Editing a minibinder against a Planococcaceae 5-formyltetrahydrofolate cyclo-ligase

The target is 5-formyltetrahydrofolate cyclo-ligase from Planococcaceae.

Target sequence: MDKSSQRKDMITQLKAMDSEEHREKSDSIIKFFLEDEAFQQAEVIGLTISAFPEVDTRRLIEECWKAGKKTAIPKCEPLSRGMAFRMIEDFSQLETVYMKLLEPIIEKTELVEPEQIDLLIVPGVVFSHDGYRIGFGGGYYDRYLTKYTGPTRSLAFAAQLCESVPVESHDIPVQRIYTEYGCSETKQVDR

Starting binder sequence: MLSEKEKKALIKAQAKEMLKELEKLGKENPEAKKILDQYPPREIYFFVLDMSKKESEEFLEALQ

Here is the predicted structure of the unmutated complex.
């Protein structure tokens, strides 16, 4: 099954979750993640603003701000498949780019270089137990991970974990995945 | 000849317009909505960011 078909199958499954189940599982994932030692030590967290059916990260962002941490949110660039992370202190610094997808407003935010991000939360649609991912296409995070060498985590519903995903020699696995059942340790990326 | 800055600005404007057209099509056309709903919005977003103008037009036609 190709990546596009695996993404479609997973998204169909996740969309079947009602809103209360989605919220409860997202809250459980976040609860486990908040105890992560790299998160507790980090001052700048890189992550996306989630859109259904992704794990809901909006409460996590609020928890970061309550704890005095800063959040960096990516803005994607056409054709280059590049991403630039930008510092966000308030949701009003975001704009809608498609449907419910949010990205930083450039003139209201400051650029964050990869070296300034203490912990990166990497999104995905399907994950293997050893940390490889099928993303949303285009290889945006795969490209960013060639520049970012700090700790990585992913937040996923347990249903998003599979025995295997297609892996290429240049793919970089995430170091740790959190589900509604807890932490799933993966092999560390030596970078 | 367009500069690299002018090319990037044009590409951004084309992607923005395509995304608006896709969102409109999904609201107005149930068959297009059914197709678009098979994909996460983030996948569609990334896909449009990689399209040329011709590819965008072909994609919109395929949805109808």
């Amino acid at each position: 099954m190709d990546k596009s078909s695996q993404r479609k199958d997973m998204i169909t499954q996740l969309k079947a979750m009602d809103s209360e189940e989605h919220r409860e599982k997202s809250d459980s994932i976040i609860k486990f993640f908040l105890e992560d030692e790299a998160f507790q030590q980090a001052e700048v967290i890189g992550l996306t603003i989630s859109a259904f059916p992704e794990v809901d990260t909006r409460r996590l962002i609020e928890e970061c701000w309550k704890a005095g941490k800063k959040t960096a949110i990516p803005k994607c660039e056409p054709l280059s498949r590049g991403m630039a992370f930008r510092m966000i202190e308030d949701f009003s610094q975001l704009e809608t780019v498609y449907m419910k997808l949010l990205e930083p407003i450039i003139e209201k935010t400051e650029l964050v270089e990869p070296e300034q991000i203490d912990l990166l939360i990497v999104p995905g649609v399907v994950f293997s137990h050893d940390g490889y991912r099928i993303g949303f296409g285009g290889g945006y995070y795969d490209r960013y991970l060639t520049k970012y060498t700090g700790p990585t985590r992913s937040l996923a519903f347990a249903a998003q974990l599979c025995e295997s995903v297609p892996v290429e020699s240049h793919d970089i696995p995430v170091q740790r995945i959190y589900t509604e059942y807890g932490c799933s340790e993966t092999k560390q990326v030596d970078r | 000849m367009l500069s690299e800055k002018e090319k990037k600005a044009l590409i951004k404007a084309q992607a923005k317009e395509m995304l608006k057209e896709l969102e409109k099509l999904g609201k107005e056309n149930p068959e297009a909505k059914k197709i678009l709903d098979q994909y996460p919005p983030r996948e569609i977003y990334f896909f449009v960011l990689d399209m040329s103008k011709k590819e965008s037009e072909e994609f919109l036609e395929a949805l109808q």

All structures and binding effects described here are computational predictions, not measurements.

Trial 1 makes the edit E43I in the starting design. E43, in the binder's third helix, forms a salt bridge with target R7 and rests against target F136. Predicted binding is greatly reduced, and the variant has no reliable bound arrangement. Isoleucine cannot pair with arginine, so the lost charge is a likely cause.

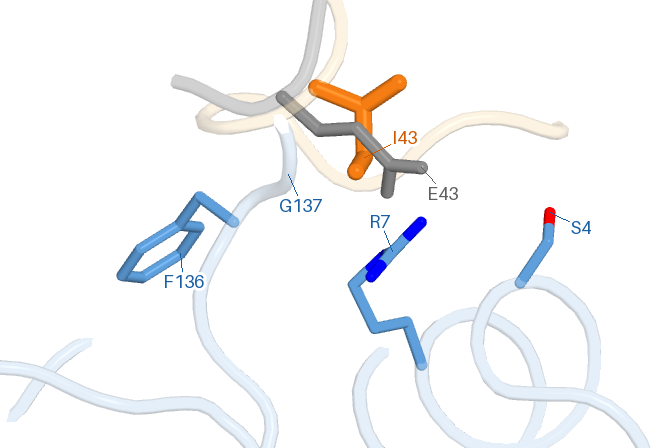
E43I overlaid on the earlier design's pose near target R7 and F136, with the old side chain gray, the new one orange and target residues blue. Each close-up shows one of several predicted models, with close polar atoms joined by dashes; the description keeps to bonds found in a majority of the models.

Trial 2 combines G26A, P40A and P41A. Binder G26 has no consistent contact with the target, loop residue P40 touches target I11 and F136, and P41 opens the third helix against target Y98, M99 and L101. The combination is predicted to improve binding and becomes the running best. A26 stays off the interface, A40 keeps the proline's partners, and A41 keeps Y98 and L101. Elsewhere, the backbone of binder Y39 gains a hydrogen bond to target K15 and binder L49 reaches target C76, while binder K12 leaves target P78. Alanine may steady the first helix or let the loop settle differently, but no single edit can take the credit.

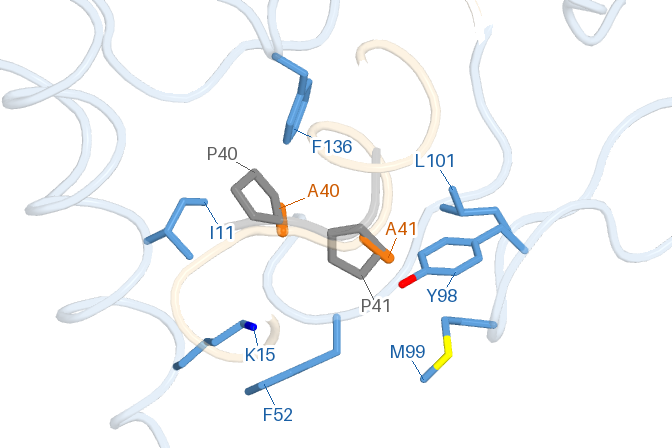
P40A and P41A with target I11, Y98, M99, L101 and F136.

Trial 3 tries R42V. Binder R42 forms a salt bridge with target E54, hydrogen bonds to the backbone of target I49, and lies against target L101 and F136. The variant is expected to be a much weaker binder. Valine still touches L101 and F136 but loses the polar interactions, which suggests that arginine's charged tip supplies something hydrophobic contact alone cannot.

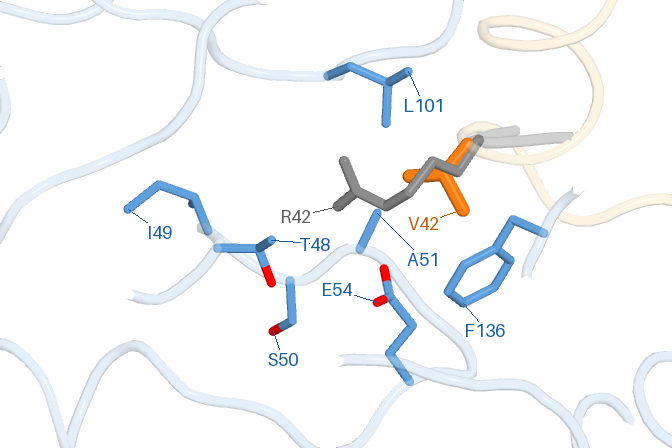
R42V with target I49, E54, L101 and F136.

Trial 4 brings together F46N, L49F and S56V. In the binder, F46 touches target C76, F136 and Y140, L49 touches target C76 and P78, and S56 in the fourth helix has no regular partner on the target. The set is predicted to impair binding severely. No dependable complex emerges, and the loss cannot be assigned to any one edit.

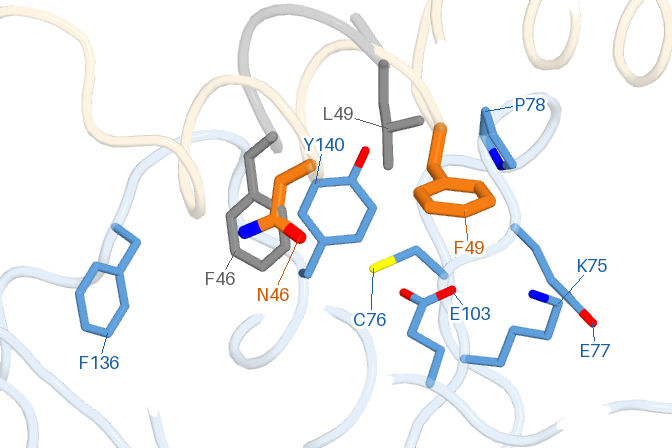
F46N and L49F overlaid on the earlier design's pose, near target C76, P78, F136 and Y140.

Trial 5 makes E43Q at the binder glutamate that pairs with target R7 and touches target F136. This edit is expected to reduce affinity sharply, and the binder's placement becomes uncertain. Glutamine has nearly the same size and shape as glutamate, so together with E43I this points to the negative charge as the feature that matters.

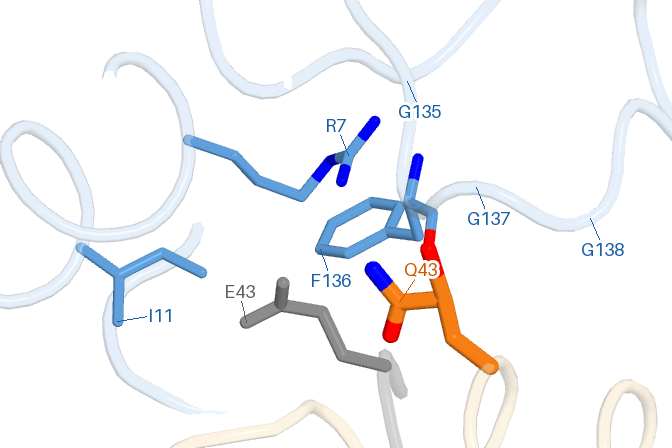
E43Q with target R7, I11 and F136.

Trial 6 is I44F, at a third-helix binder residue that leans on target Y98. Predicted binding is heavily reduced, with no trustworthy model of the complex. A phenyl ring might seem a natural partner for tyrosine, but it may be too bulky here, either for the interface or for the binder's own fold.

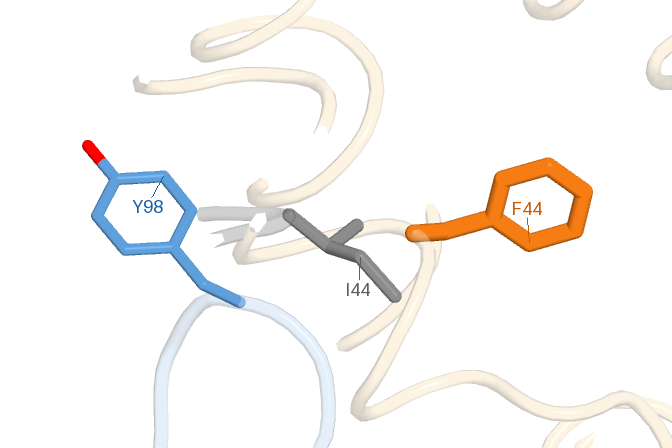
I44F beside target Y98.

Trial 7 tests F46V, replacing the binder ring that sits against target C76, F136 and Y140. Predicted binding is essentially unchanged, and the running best keeps F46. Valine gives up C76 and F136 and touches target G137 and Y140. Despite its many neighbors, the aromatic ring appears dispensable.

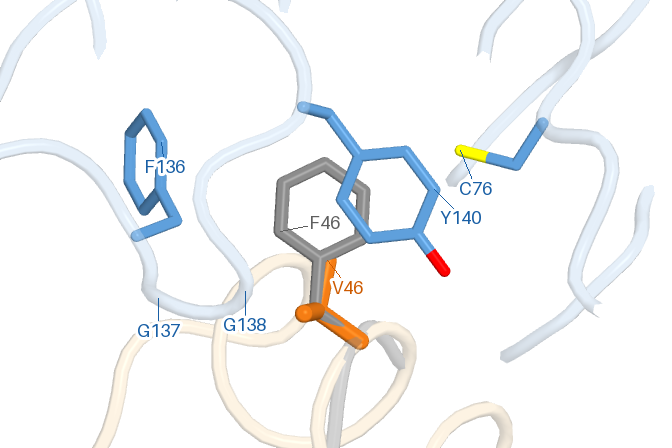
F46V with target C76, F136, G137 and Y140.

Trial 8 makes E23D in the binder's first helix. E23 lies against target Y98 and M99 and hydrogen bonds to the M99 backbone. The variant is expected to bind about as well as the running best and is not kept. The shorter aspartate only grazes those residues. Meanwhile, binder L49 trades its contact with target C76 for a backbone hydrogen bond with target L79, and binder D50 comes to rest against target R81. Either the E23 hydrogen bond contributes little or these shifts make up for it.

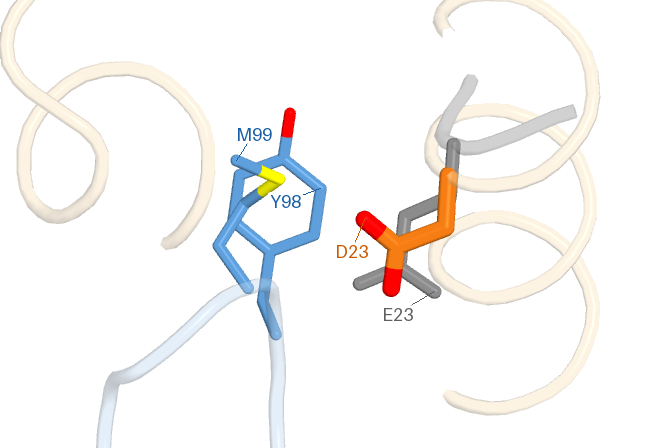
E23D with target Y98 and M99.

Trial 9 introduces K8N, also in the first helix, where binder K8 makes no lasting contact with the target. The edit is expected to enhance affinity, and this variant becomes the running best. N8 fits against target E77 and P78 and hydrogen bonds to the backbone of target L79. Binder E4 and K7 now touch L79 too, and binder K12 hydrogen bonds to the backbone of target C76. A short amide is well suited to meeting exposed backbone, and it probably lets this end of the helix sit closer to the target's loop.

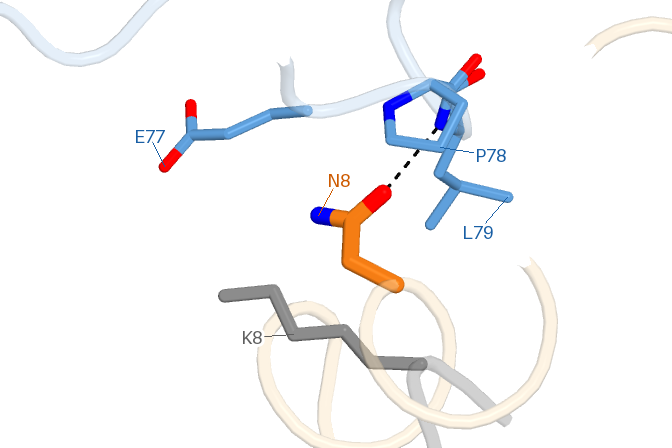
K8N with target E77, P78 and L79.

Trial 10 is F46P. In the running best, binder F46 contacts target C76, F136, G137 and Y140. This variant is expected to be a far weaker binder, and it finds no convincing position on the target. Since valine is tolerated, the missing ring is an unlikely explanation. Proline lacks the backbone NH that a helix uses for hydrogen bonding, so it probably distorts the helix carrying R42 and E43.

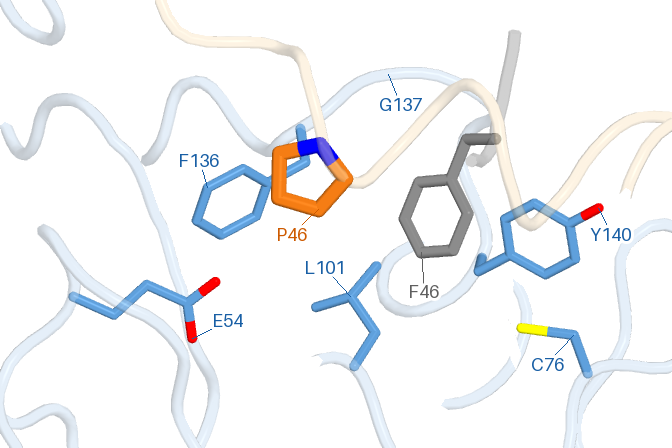
F46P overlaid on the earlier design's pose, near target C76, F136, G137 and Y140.

Trial 11 makes K7R, where binder K7 rests on target L79. Predicted binding stays about the same, so K7 remains. Arginine touches the same leucine and adds no new partner, as might be expected when one long, positive side chain replaces another.

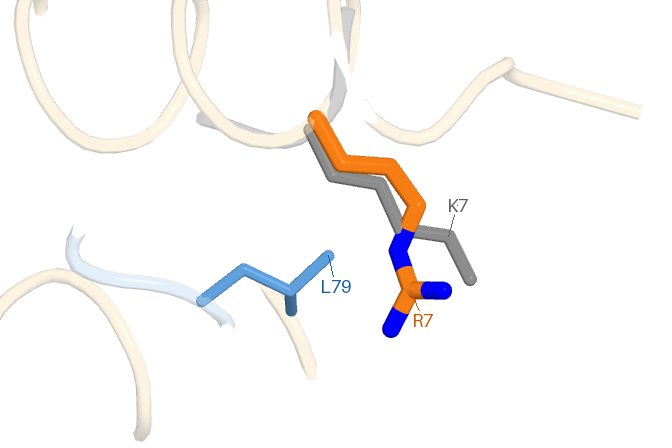
K7R beside target L79.

Trial 12 combines E4H, L19I and F46L. Binder E4 touches target L79, binder L19 touches target Y98, and binder F46 sits among target C76, F136, G137 and Y140. Together they leave predicted binding roughly unchanged and are not carried forward. H4 and I19 keep the old partners, and L46 keeps all but C76. Binder N8 loses its packing against target P78, and binder E23 its packing against target M99. These positions seem permissive, although opposing effects could be canceling out.

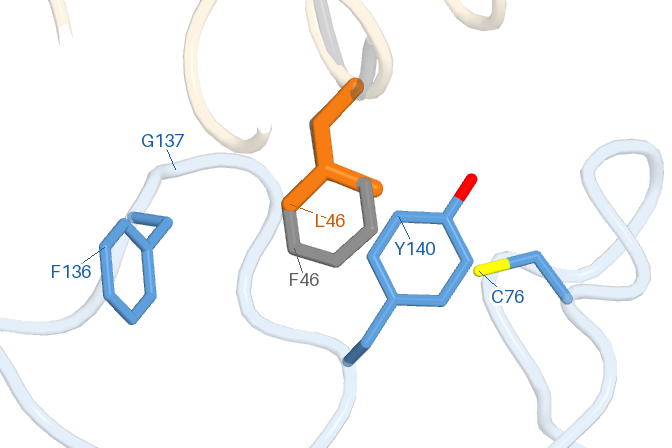
F46L with target C76, F136, G137 and Y140.

Trial 13 tries Y45H. Binder Y45 lies against target V97, L101 and E103 and hydrogen bonds to E103. The edit is predicted to impair binding greatly, leaving the binding mode unresolved. Histidine is shorter and more polar, so it probably can neither cover the hydrophobic patch as well nor reach E103 as the tyrosine hydroxyl does.

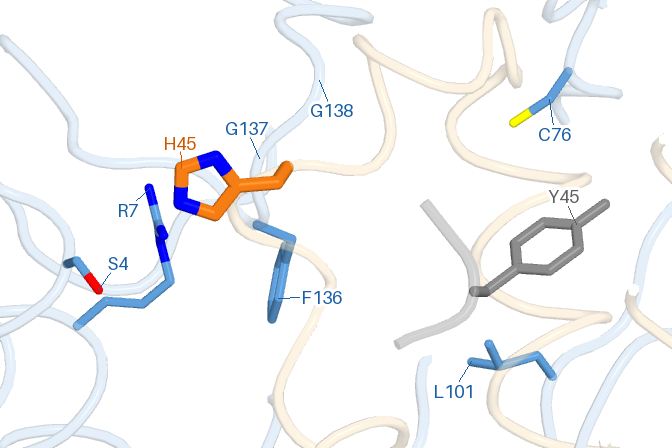
Y45H overlaid on the earlier design's pose, near target C76, L101 and F136.

Trial 14 makes F46D, placing an acid where the binder's phenylalanine meets target C76, F136, G137 and Y140. Predicted binding is little changed, and F46 stays. D46 touches target G138 and Y140 and hydrogen bonds to the G138 backbone, while binder Y45 picks up target C76. The glycine-rich target loop offers backbone NH groups that suit a carboxylate, which may offset the lost hydrophobic contact. This tolerance also cautions against blaming F46N alone for trial 4.

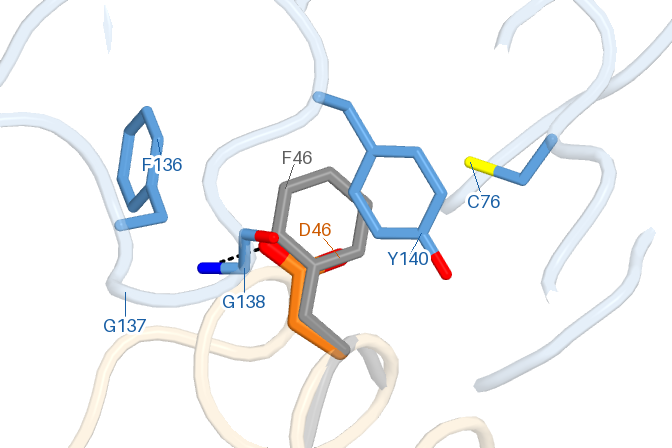
F46D with target F136, G137, G138 and Y140.

Trial 15 is L49W, at the binder leucine that touches target P78. It is expected to reduce affinity and is set aside. Tryptophan still meets P78, but binder E4 and K7 lose target L79, and binder N8 moves from target E77 toward L79. The large ring seems to disturb the seating of the first helix gained in trial 9. Bulk at this position could also have contributed to trial 4, which included L49F.

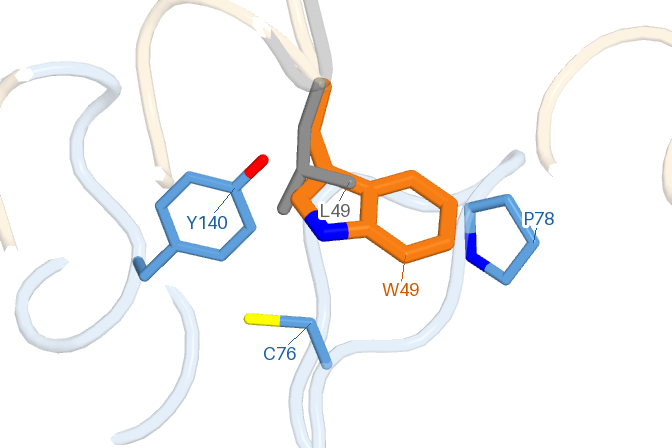
L49W with target C76, P78 and Y140.

Trial 16 combines Y39W, A41G and E43D. The backbone of binder Y39 hydrogen bonds to target K15, binder A41 touches target Y98, M99 and L101, and binder E43 pairs with target R7 beside F136. Predicted binding is drastically reduced, and no credible bound structure results. Aspartate keeps the charge but may fall short of R7, glycine removes a packing methyl group and may loosen the helix, and tryptophan adds bulk to the loop. Their separate effects are unknown.

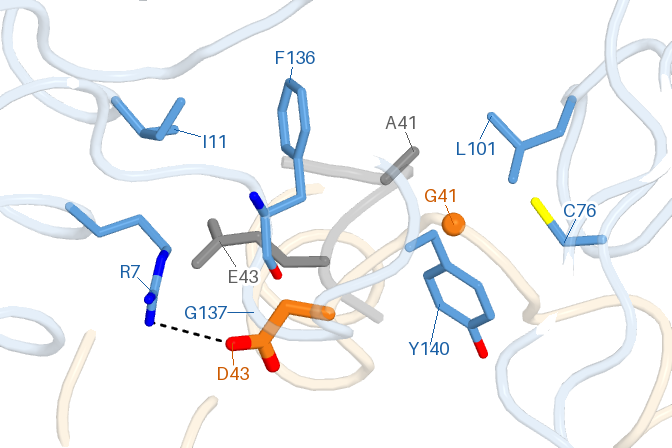
E43D and A41G with target R7, I11, L101 and F136.

The best design overall is the one from trial 9, carrying K8N, G26A, P40A and P41A. It is expected to be a much stronger binder than the starting design, and its interface is modelled with confidence.

Final binder sequence: MLSEKEKNALIKAQAKEMLKELEKLAKENPEAKKILDQYAAREIYFFVLDMSKKESEEFLEALQ

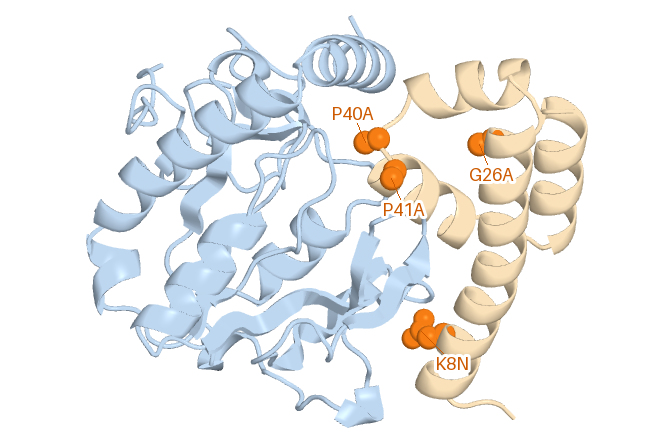
The whole final complex, with the target pale blue, the binder pale orange and the side chains that differ from the start as orange spheres.

The predictions favor a binder anchored by positions 42 to 45 of its third helix. They call for arginine at 42 to reach target E54 and the I49 backbone, glutamate at 43 to pair with target R7, a moderately sized aliphatic residue such as isoleucine at 44 against target Y98, and tyrosine at 45 to span target V97, L101 and E103. They also favor asparagine at binder position 8 to engage the target's E77 to L79 stretch, leucine over tryptophan at 49 beside target P78, and alanines at 26, 40 and 41, which were tested only as a group.

There appears to be more freedom at binder position 46, which accepts hydrophobic or acidic side chains, and for conservative swaps at 7 and 23. The predictions argue against removing the charge at 42 or 43, shrinking 45 to histidine, putting large rings at 44 or 49, and breaking the third helix with a proline at 46.